# Redesigning a minibinder against a VapC toxin

A leucine on a target helix, surrounded by side chains from a 64-residue minibinder, is this site's most distinctive residue. The target is a type II toxin-antitoxin system VapC family toxin from Bacteroidota. Every structure and outcome here comes from prediction, not measurement.

Target sequence: MNGNKVVLDSNIIIYLTKKQVEGTFLLNYDEVYVSIVAYMEVLGFHFTDPQEQQGTEEFLRQVEIIHTDFLIADFVIGYRKTRKIKLPDAITLATARRLNADLITVNEQDFRGLDPLVRIVVPPLIDR

Starting binder: NDPDPNDPVFRALDALGWAETLAPILDSDDVAEAAERKGNYTPRQIRRLRRFRDYVRAKRAAAQ

A model of the two together, with the target as the first chain:
């Protein structure tokens, strides 16, 4: 079976919680991953609505959290030698590369052209 | 080829309340027609929406 794998950046998870992006994009994937850095960013986000906080915590229990290992670190080192990129963004991109996964983000510009083997996907925003 | 009604993607969507948000599609007589009317879903997404409906229905039945 071909793996349809996705890594979500932290902002996508927040947008999913707040219904600011169509969650149906996840239906294209068999495996959903979140880097440990994105996990920390999401749970460090202040949700004023307790139901949003609880739902986000439950969501993160359903997806696979990827710790940074030396293979991911090697990709990060390469990215940061090539381009000025923030460390959390580099770790998220390297996690997608390590897993042969798509990266879903609201900010394609931060990643565009840095790793041609990682497909960057920007889902449509929900207009409210 | 979406065989598992306990698919972790369905549990993840359910955790964020997407079963309720998608109810107009999931509760329709024809999920594919409702989805096509609502947006540009891929055939894979439409097949997975039917399975998500089955997941939601099974969960509701188990809660009663």
């Amino acid at each position: 079976m071909n793996g349809n794998k996705v890594v979500l950046d932290s902002n996508i998870i927040i947008y999913l919680t707040k219904k600011q992006v169509e969650g149906t994009f996840l239906l294209n994937y068999d495996e959903v991953y979140v880097s440990i850095v994105a996990y920390m960013e999401v749970l460090g986000f202040h949700f004023t609505d307790p139901q949003e906080q609880q739902g986000t915590e439950e969501f993160l229990r359903q997806v696979e959290i990827i710790h940074t290992d030396f293979l991911i670190a090697d990709f990060v080192i390469g990215y940061r030698k090539t381009r000025k990129i923030k460390l959390p963004d580099a770790i998220t991109l390297a996690t997608a590369r390590r897993l042969n996964a798509d990266l879903i983000t609201v900010n394609e510009q931060d990643f565009r052209g840095l790793d041609p083997l990682v497909r960057i996907v920007v889902p449509p925003l929900i207009d409210r | 080829n979406d065989p598992d009604p306990n698919d972790p993607v369905f549990r993840a969507l359910d955790a964020l309340g997407w079963a309720e948000t998608l109810a107009p599609i999931l509760d329709s007589d024809d999920v594919a027609e409702a989805a096509e009317r609502k947006g540009n879903y891929t055939p894979r997404q439409i097949r997975r929406l039917r399975r998500f409906r089955d997941y939601v229905r099974a969960k509701r039945a188990a809660a009663q």

All swaps are in the binder, and the starting design is the initial running best.

## A15E+Q45F

Binder Ala15 rests on target Glu58 and Phe59, while binder Gln45 contacts target Leu27 and Asn28 and hydrogen-bonds to Thr24's backbone. Is A15E+Q45F predicted to bind more strongly than the running best?

No, far more weakly. Glu15 sits beside the like-charged Glu58, and Phe45 packs but cannot make the hydrogen bond. Either could be responsible.

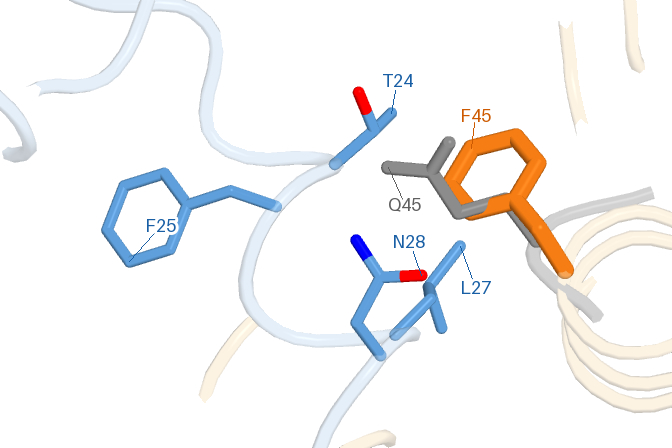
Q45F near target Thr24, Leu27 and Asn28, with the old side chain gray, the new one orange and target residues blue. Here and below, any dashes link polar atoms that lie close in one sampled model; only those that persist from model to model count as bonds in the text.

## V9I+A12G

Binder Val9 touches target Leu26, and binder Ala12 touches target Phe59. What is the predicted effect of V9I+A12G?

Improvement, and both swaps carry forward. Gly12 only grazes the target, but the larger Ile9 also reaches target Asp30 and Val32, plausibly filling spare room.

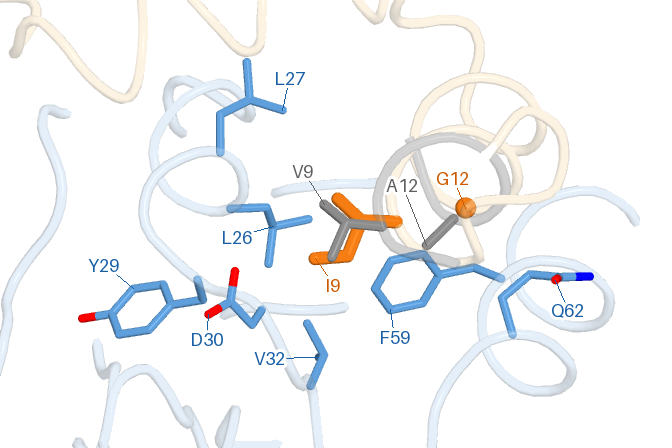
V9I and A12G with target Leu26, Asp30, Val32 and Phe59.

## L16M+W18Y

Binder Leu16 nestles among target Leu16, Thr17, Gly55 and Phe59. Binder Trp18 covers target Lys19 and Val21 through Gly23, hydrogen-bonding to target Leu16's backbone. Does L16M+W18Y outperform the running best in prediction?

No, it underperforms. Met16 trades Gly55 for Thr56, while Tyr18 adds a hydrogen bond to Val21's backbone but covers less surface. Looser packing may explain it.

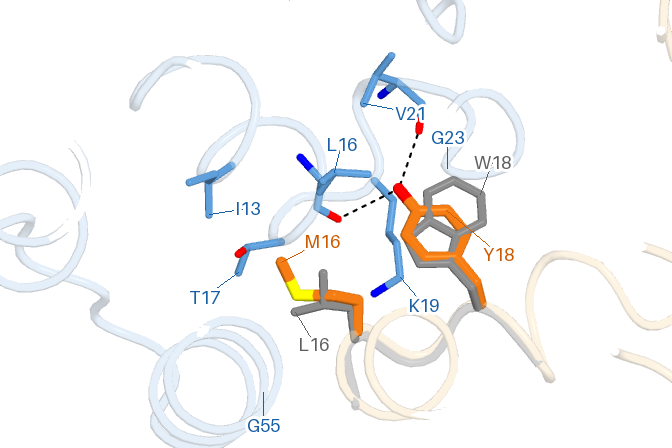
L16M and W18Y with target Leu16, Thr17, Val21 and Gly55.

## W18Y+T21Y

Binder Trp18 lies over target Lys19 and Val21 through Gly23, and binder Thr21 just brushes Lys19. Does W18Y+T21Y hurt predicted binding?

No, it is essentially unchanged, and the running best stays. Tyr21 hydrogen-bonds to target Glu22 and meets Ile126, perhaps offsetting the smaller ring at 18.

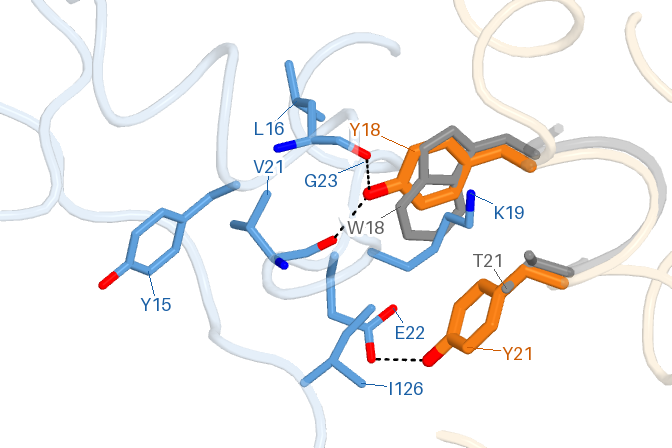
W18Y and T21Y with target Lys19, Glu22 and Ile126.

## N1K+R11Q+L49E

Binder Asn1 has no lasting contact, Arg11 hydrogen-bonds to target Gln62, and binder Leu49 leans on target Leu27. Would N1K+R11Q+L49E be expected to hold the target more firmly?

No, far less firmly. Gln11 loses the hydrogen bond, and contacts with target Thr24 and Asn28 fall away. Glu49 is a likely culprit, pressing a charge against greasy Leu27.

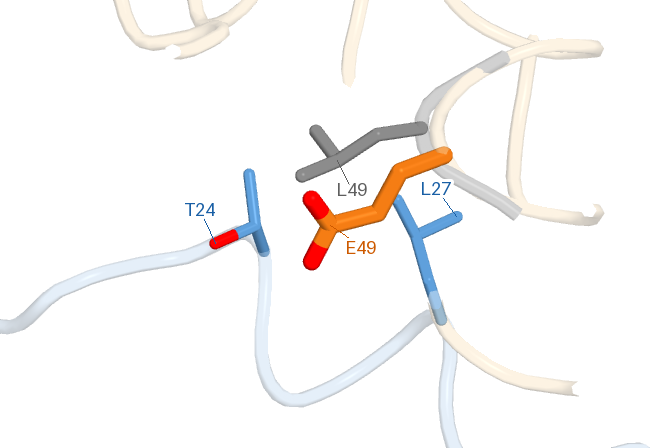
L49E with target Thr24 and Leu27.

## I9R+F10Y+L16Y

Binder Ile9, Phe10 and Leu16 sit against target Leu26, Leu27 and Phe59, respectively. Is I9R+F10Y+L16Y a predicted gain, loss or wash?

A large loss, with no reliable binding arrangement. Arginine may suit the nonpolar surface poorly, and tyrosine may crowd position 16's hollow.

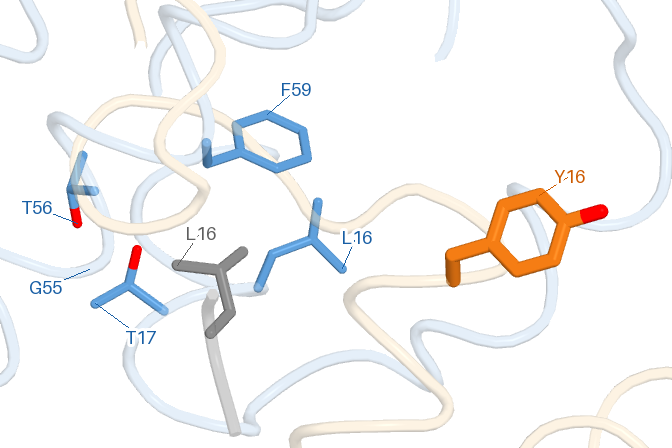
L16Y, laid onto the earlier design's pose, with target Thr17, Gly55 and Phe59.

## P8L+I9N+L16Q

Binder Pro8 touches target Gln62, while binder Ile9 and Leu16 cover target Leu26 and Phe59. Is P8L+I9N+L16Q a stronger predicted binder?

No, far weaker, and its placement is uncertain. Polar amides at 9 and 16 probably substitute badly for hydrocarbon packing.

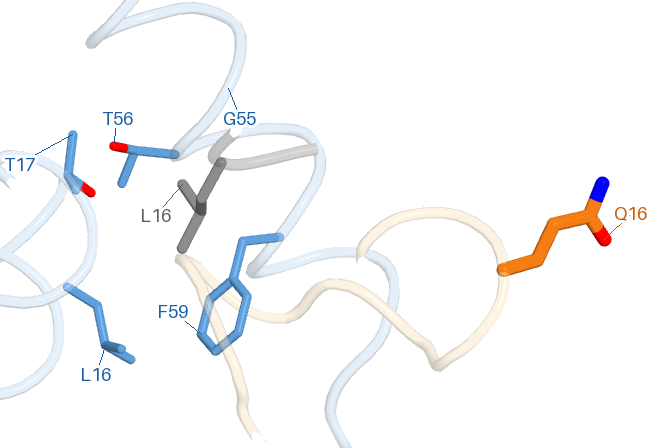
L16Q, overlaid on the earlier design's pose, with target Leu16, Thr17 and Phe59.

## I9V+A15E

Binder Ile9 spans target Leu26, Asp30 and Val32, and binder Ala15 meets target Glu58. What word describes the predicted effect of I9V+A15E?

Decline, and a steep one. Val9 keeps only Leu26, and Glu15 again faces Glu58. Both variants carrying A15E fare very poorly, suggesting charge repulsion.

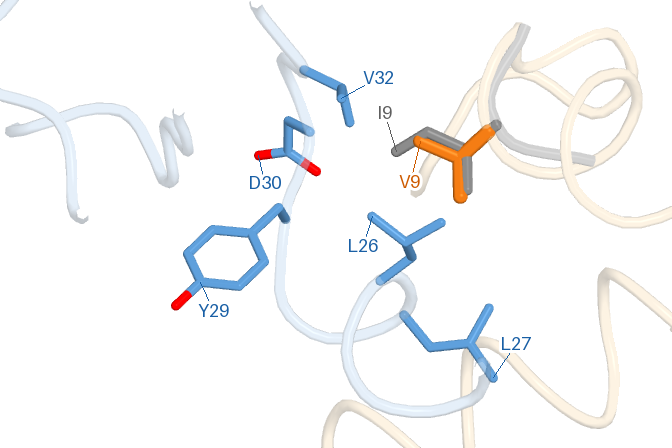
I9V with target Leu26, Asp30 and Val32.

## F10L+R11Y

Binder Phe10 rests on target Leu27, and binder Arg11 hydrogen-bonds to target Gln62. Is F10L+R11Y predicted to outperform the running best?

No, they perform alike, so neither swap is kept. Leu10 hardly reaches Leu27, and Tyr11 touches Gln62 without bonding. Both original contacts seem dispensable here.

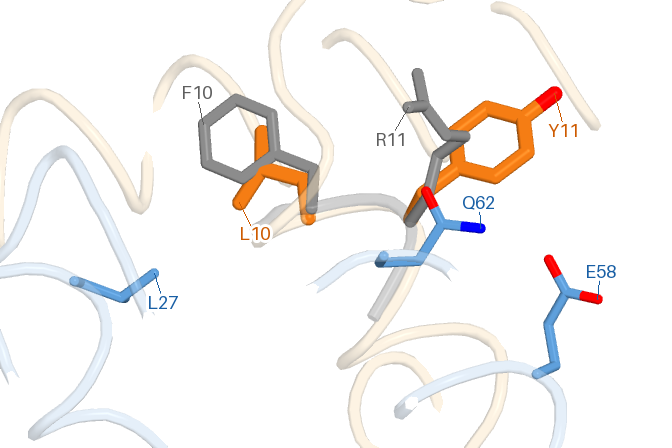
F10L and R11Y with target Leu27, Glu58 and Gln62.

## P5E+R53K

Neither Pro5, in a binder loop, nor Arg53, in its fourth helix, steadily touches the target. Does P5E+R53K hurt predicted binding?

No, it helps, and both swaps join the running best. The new residues make no lasting contact either. Binder Arg44 picks up target Tyr29 and binder Arg11 loses its hydrogen bond, which does not explain the gain.

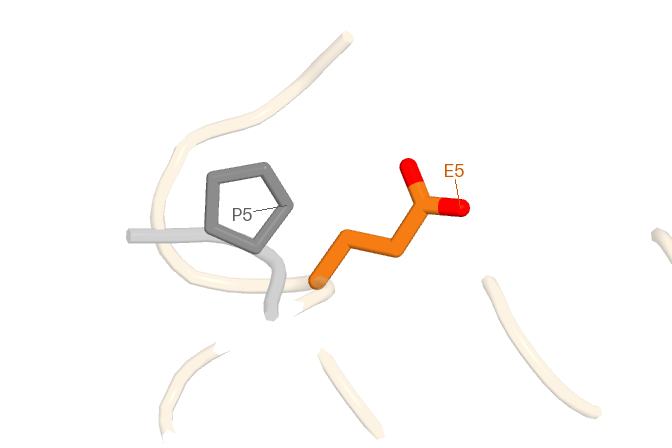
P5E, with no target residue near enough to draw.

## I9V+F10K+L13I

Binder Ile9, Phe10 and Leu13 together cover target Leu26 and Leu27, with Leu13 also on target Gly23. Would I9V+F10K+L13I grip more firmly in the model?

No, far less firmly, with no dependable placement. Shortening one side chain, charging another and rebranching a third likely spoils this hydrophobic cluster.

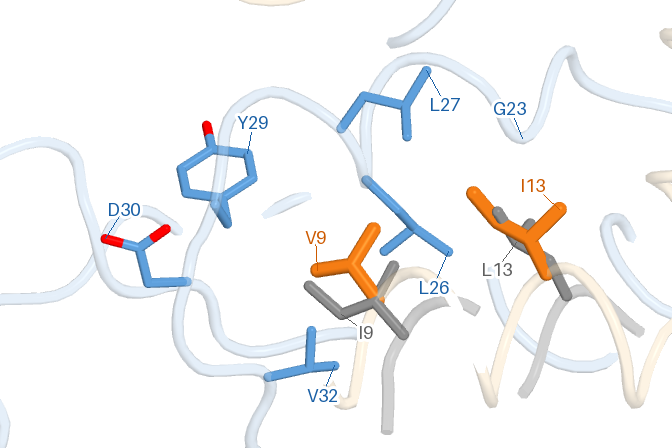
I9V and L13I with target Gly23, Leu26 and Leu27.

## P8V+T21E+N40D

Binder Pro8 touches target Gln62, binder Thr21 skims target Lys19, and binder Asn40 has no steady partner. Is P8V+T21E+N40D a computed gain, loss or wash?

A gain, and all three carry forward. Val8 keeps Gln62, Asp40 stays free, and binder Asn6 now hydrogen-bonds to target Asp30's backbone. Glu21 packs against Lys19 and forms a salt bridge with target Arg128, the likeliest benefit.

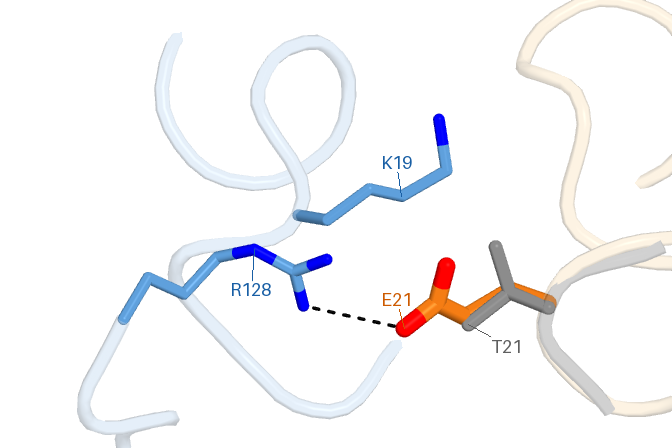
T21E with target Lys19 and Arg128.

## P3Q+R44N

Binder Pro3 grazes target Asp30, and binder Arg44 hydrogen-bonds to target Asn4 and Asn28's backbone. Is P3Q+R44N predicted to bind more strongly?

No, more weakly. Gln3 has no steady contact, and Asn44 only brushes target Leu27. Asparagine seems too short to replace arginine's bonds.

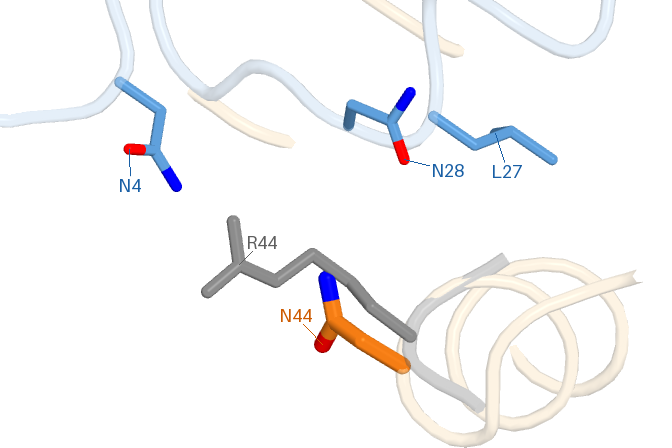
R44N with target Asn4, Leu27 and Asn28.

## A15V+T42I

Binder Ala15 fits against target Glu58 and Phe59, and binder Thr42 hydrogen-bonds to target Asn28. What is predicted for A15V+T42I?

Decline, a large one, leaving no trustworthy complex. Valine may be too bulky at 15, and isoleucine lacks threonine's bonding hydroxyl.

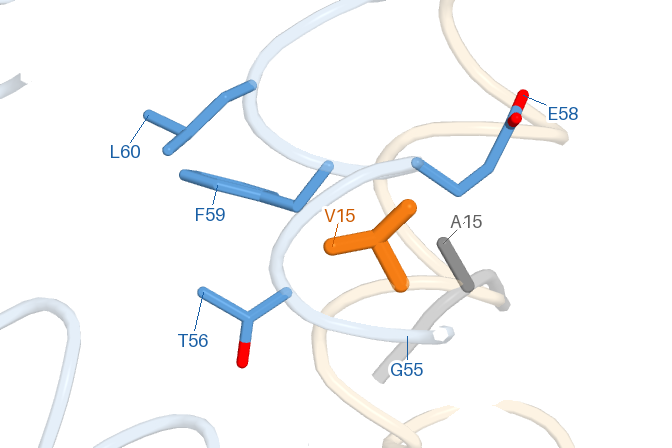
A15V, placed on the earlier design's pose, with target Glu58 and Phe59.

## F10L+L22F+Y41Q

Binder Phe10 contacts target Leu27, while binder Leu22 and Tyr41 meet target Thr24. Does F10L+L22F+Y41Q outperform the running best in the model?

No, it underperforms badly. Phe22 adds target Gly23, but Leu10 and Gln41 scarcely touch their partners. Since F10L was tolerated alongside R11Y, suspicion falls on the reshaped packing around Thr24.

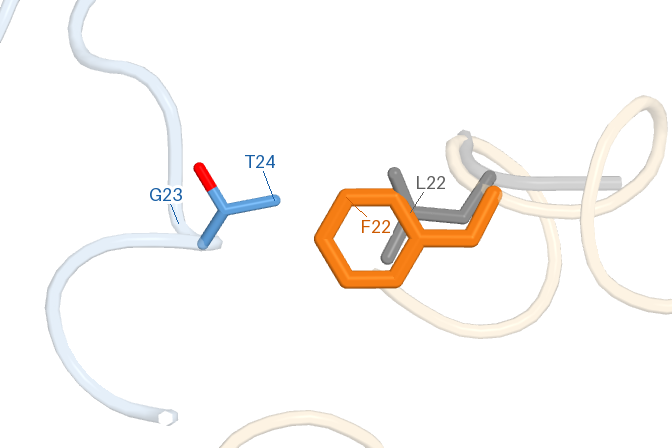
L22F with target Gly23 and Thr24.

## G12A+E21T

Binder Gly12 skims target Phe59 and Gln62, and binder Glu21 pairs with target Arg128. Is G12A+E21T expected to hurt binding?

Yes, it hurts. Ala12 regains packing on Phe59, but Thr21 gives up the salt bridge and binder Val8 leaves Gln62. The lost charge pair may matter, though the methyl at 12 could contribute.

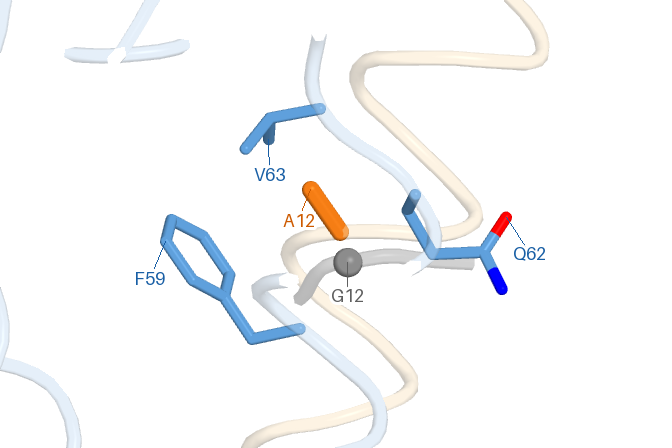
G12A with target Phe59, Gln62 and Val63.

## N6Q+G12A+E21T

Binder Asn6 hydrogen-bonds to target Asp30's backbone, binder Gly12 lies near target Phe59, and binder Glu21 bridges to target Arg128. Would N6Q+G12A+E21T hold on more firmly in prediction?

No, less firmly. Ala12 again meets Phe59, while the hydrogen bond and salt bridge disappear. G12A+E21T already loses ground alone, so Gln6's cost is unclear.

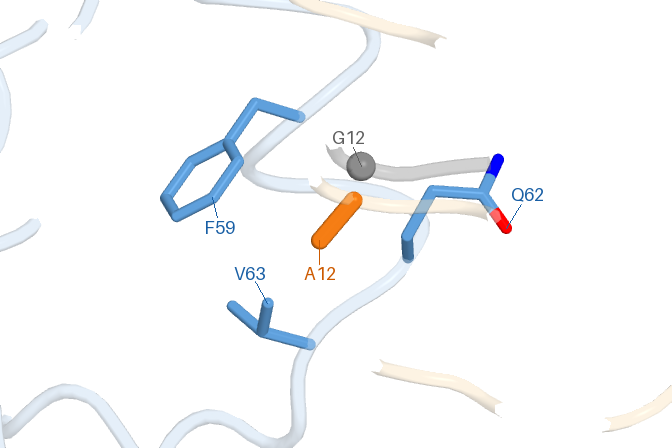
G12A beside target Phe59 and Gln62.

## R11K+L13M

Binder Arg11 hydrogen-bonds to target Gln62, and binder Leu13 covers target Gly23, Leu26 and Leu27. Is R11K+L13M a predicted gain, loss or wash?

A wash, so the running best stands. Lys11 touches Gln62 without bonding, and Met13 leaves Gly23 but keeps both leucines, which apparently suffices.

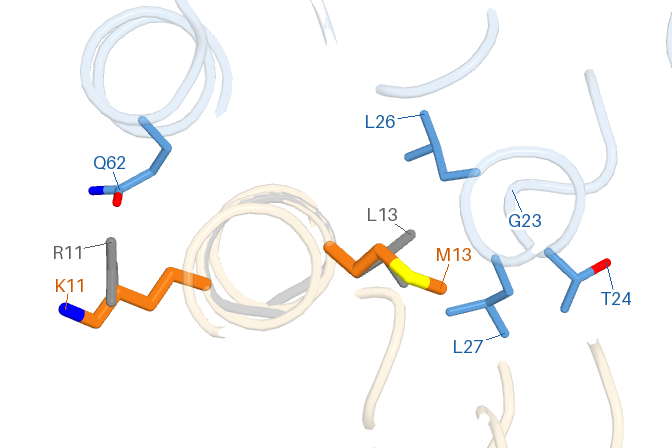
R11K and L13M with target Leu26, Leu27 and Gln62.

## P3Q+F10M+W18Y

Binder Pro3 brushes target Asp30, binder Phe10 meets target Leu27, and binder Trp18 stretches from target Lys19 to Ile126. Is P3Q+F10M+W18Y a stronger predicted binder?

No, far weaker. Gln3 and Met10 make little contact, and Tyr18 loses packing on target Val21, Glu22 and Ile126. Smaller residues at 10 and 18 were each tolerated in other combinations, so the losses may be cumulative.

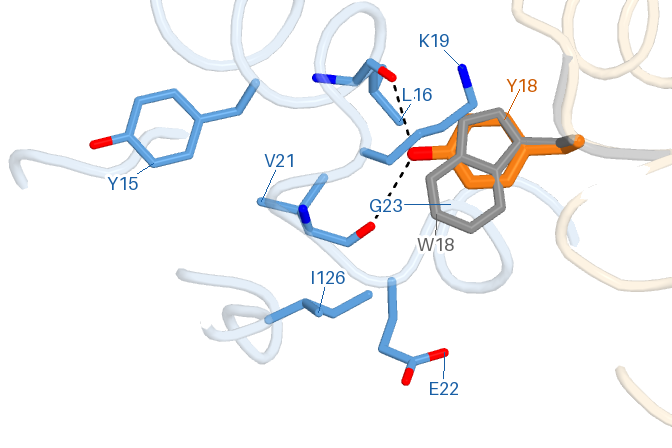
W18Y with target Val21, Glu22 and Ile126.

## What this target wants

The overall best combines P5E+P8V+V9I+A12G+T21E+N40D+R53K and is predicted to bind far better than the start.

Final binder: NDPDENDVIFRGLDALGWAEELAPILDSDDVAEAAERKGDYTPRQIRRLRRFKDYVRAKRAAAQ

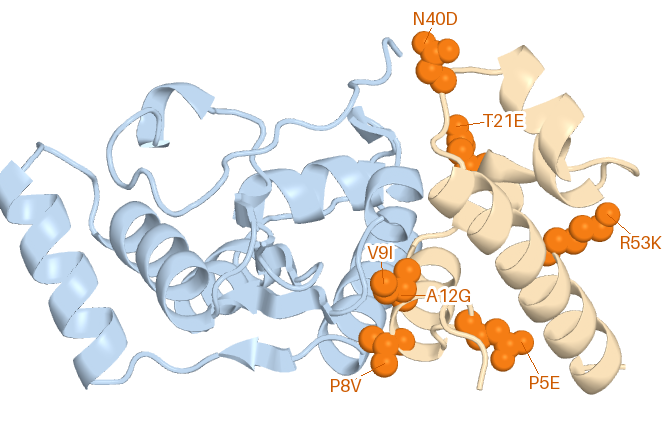
The final complex, with the target pale blue, the binder pale orange and side chains that differ from the start as orange spheres.

Because swaps came in groups, each position's role is inferred. The predictions favor hydrophobic cover over target Leu26 and Leu27: isoleucine at binder position 9, leucine or methionine at 13, and leucine at 49. Near target Phe59, they favor small binder residues, Gly12 and Ala15, beside a snug Leu16. Binder Trp18 supplies broad packing, with Leu22 and Tyr41 against target Thr24.

Around that core, the predictions favor binder Glu21 facing target Arg128, and hydrogen bonds from binder Thr42, Arg44, Gln45 and the unvaried Arg48 to target Thr24 and Leu27 through Tyr29. Binder position 11 appears forgiving. They disfavor an acid beside target Glu58, charged or polar groups in the hydrophobic core, extra bulk at binder positions 15 and 16, and shrinking several packing side chains at once.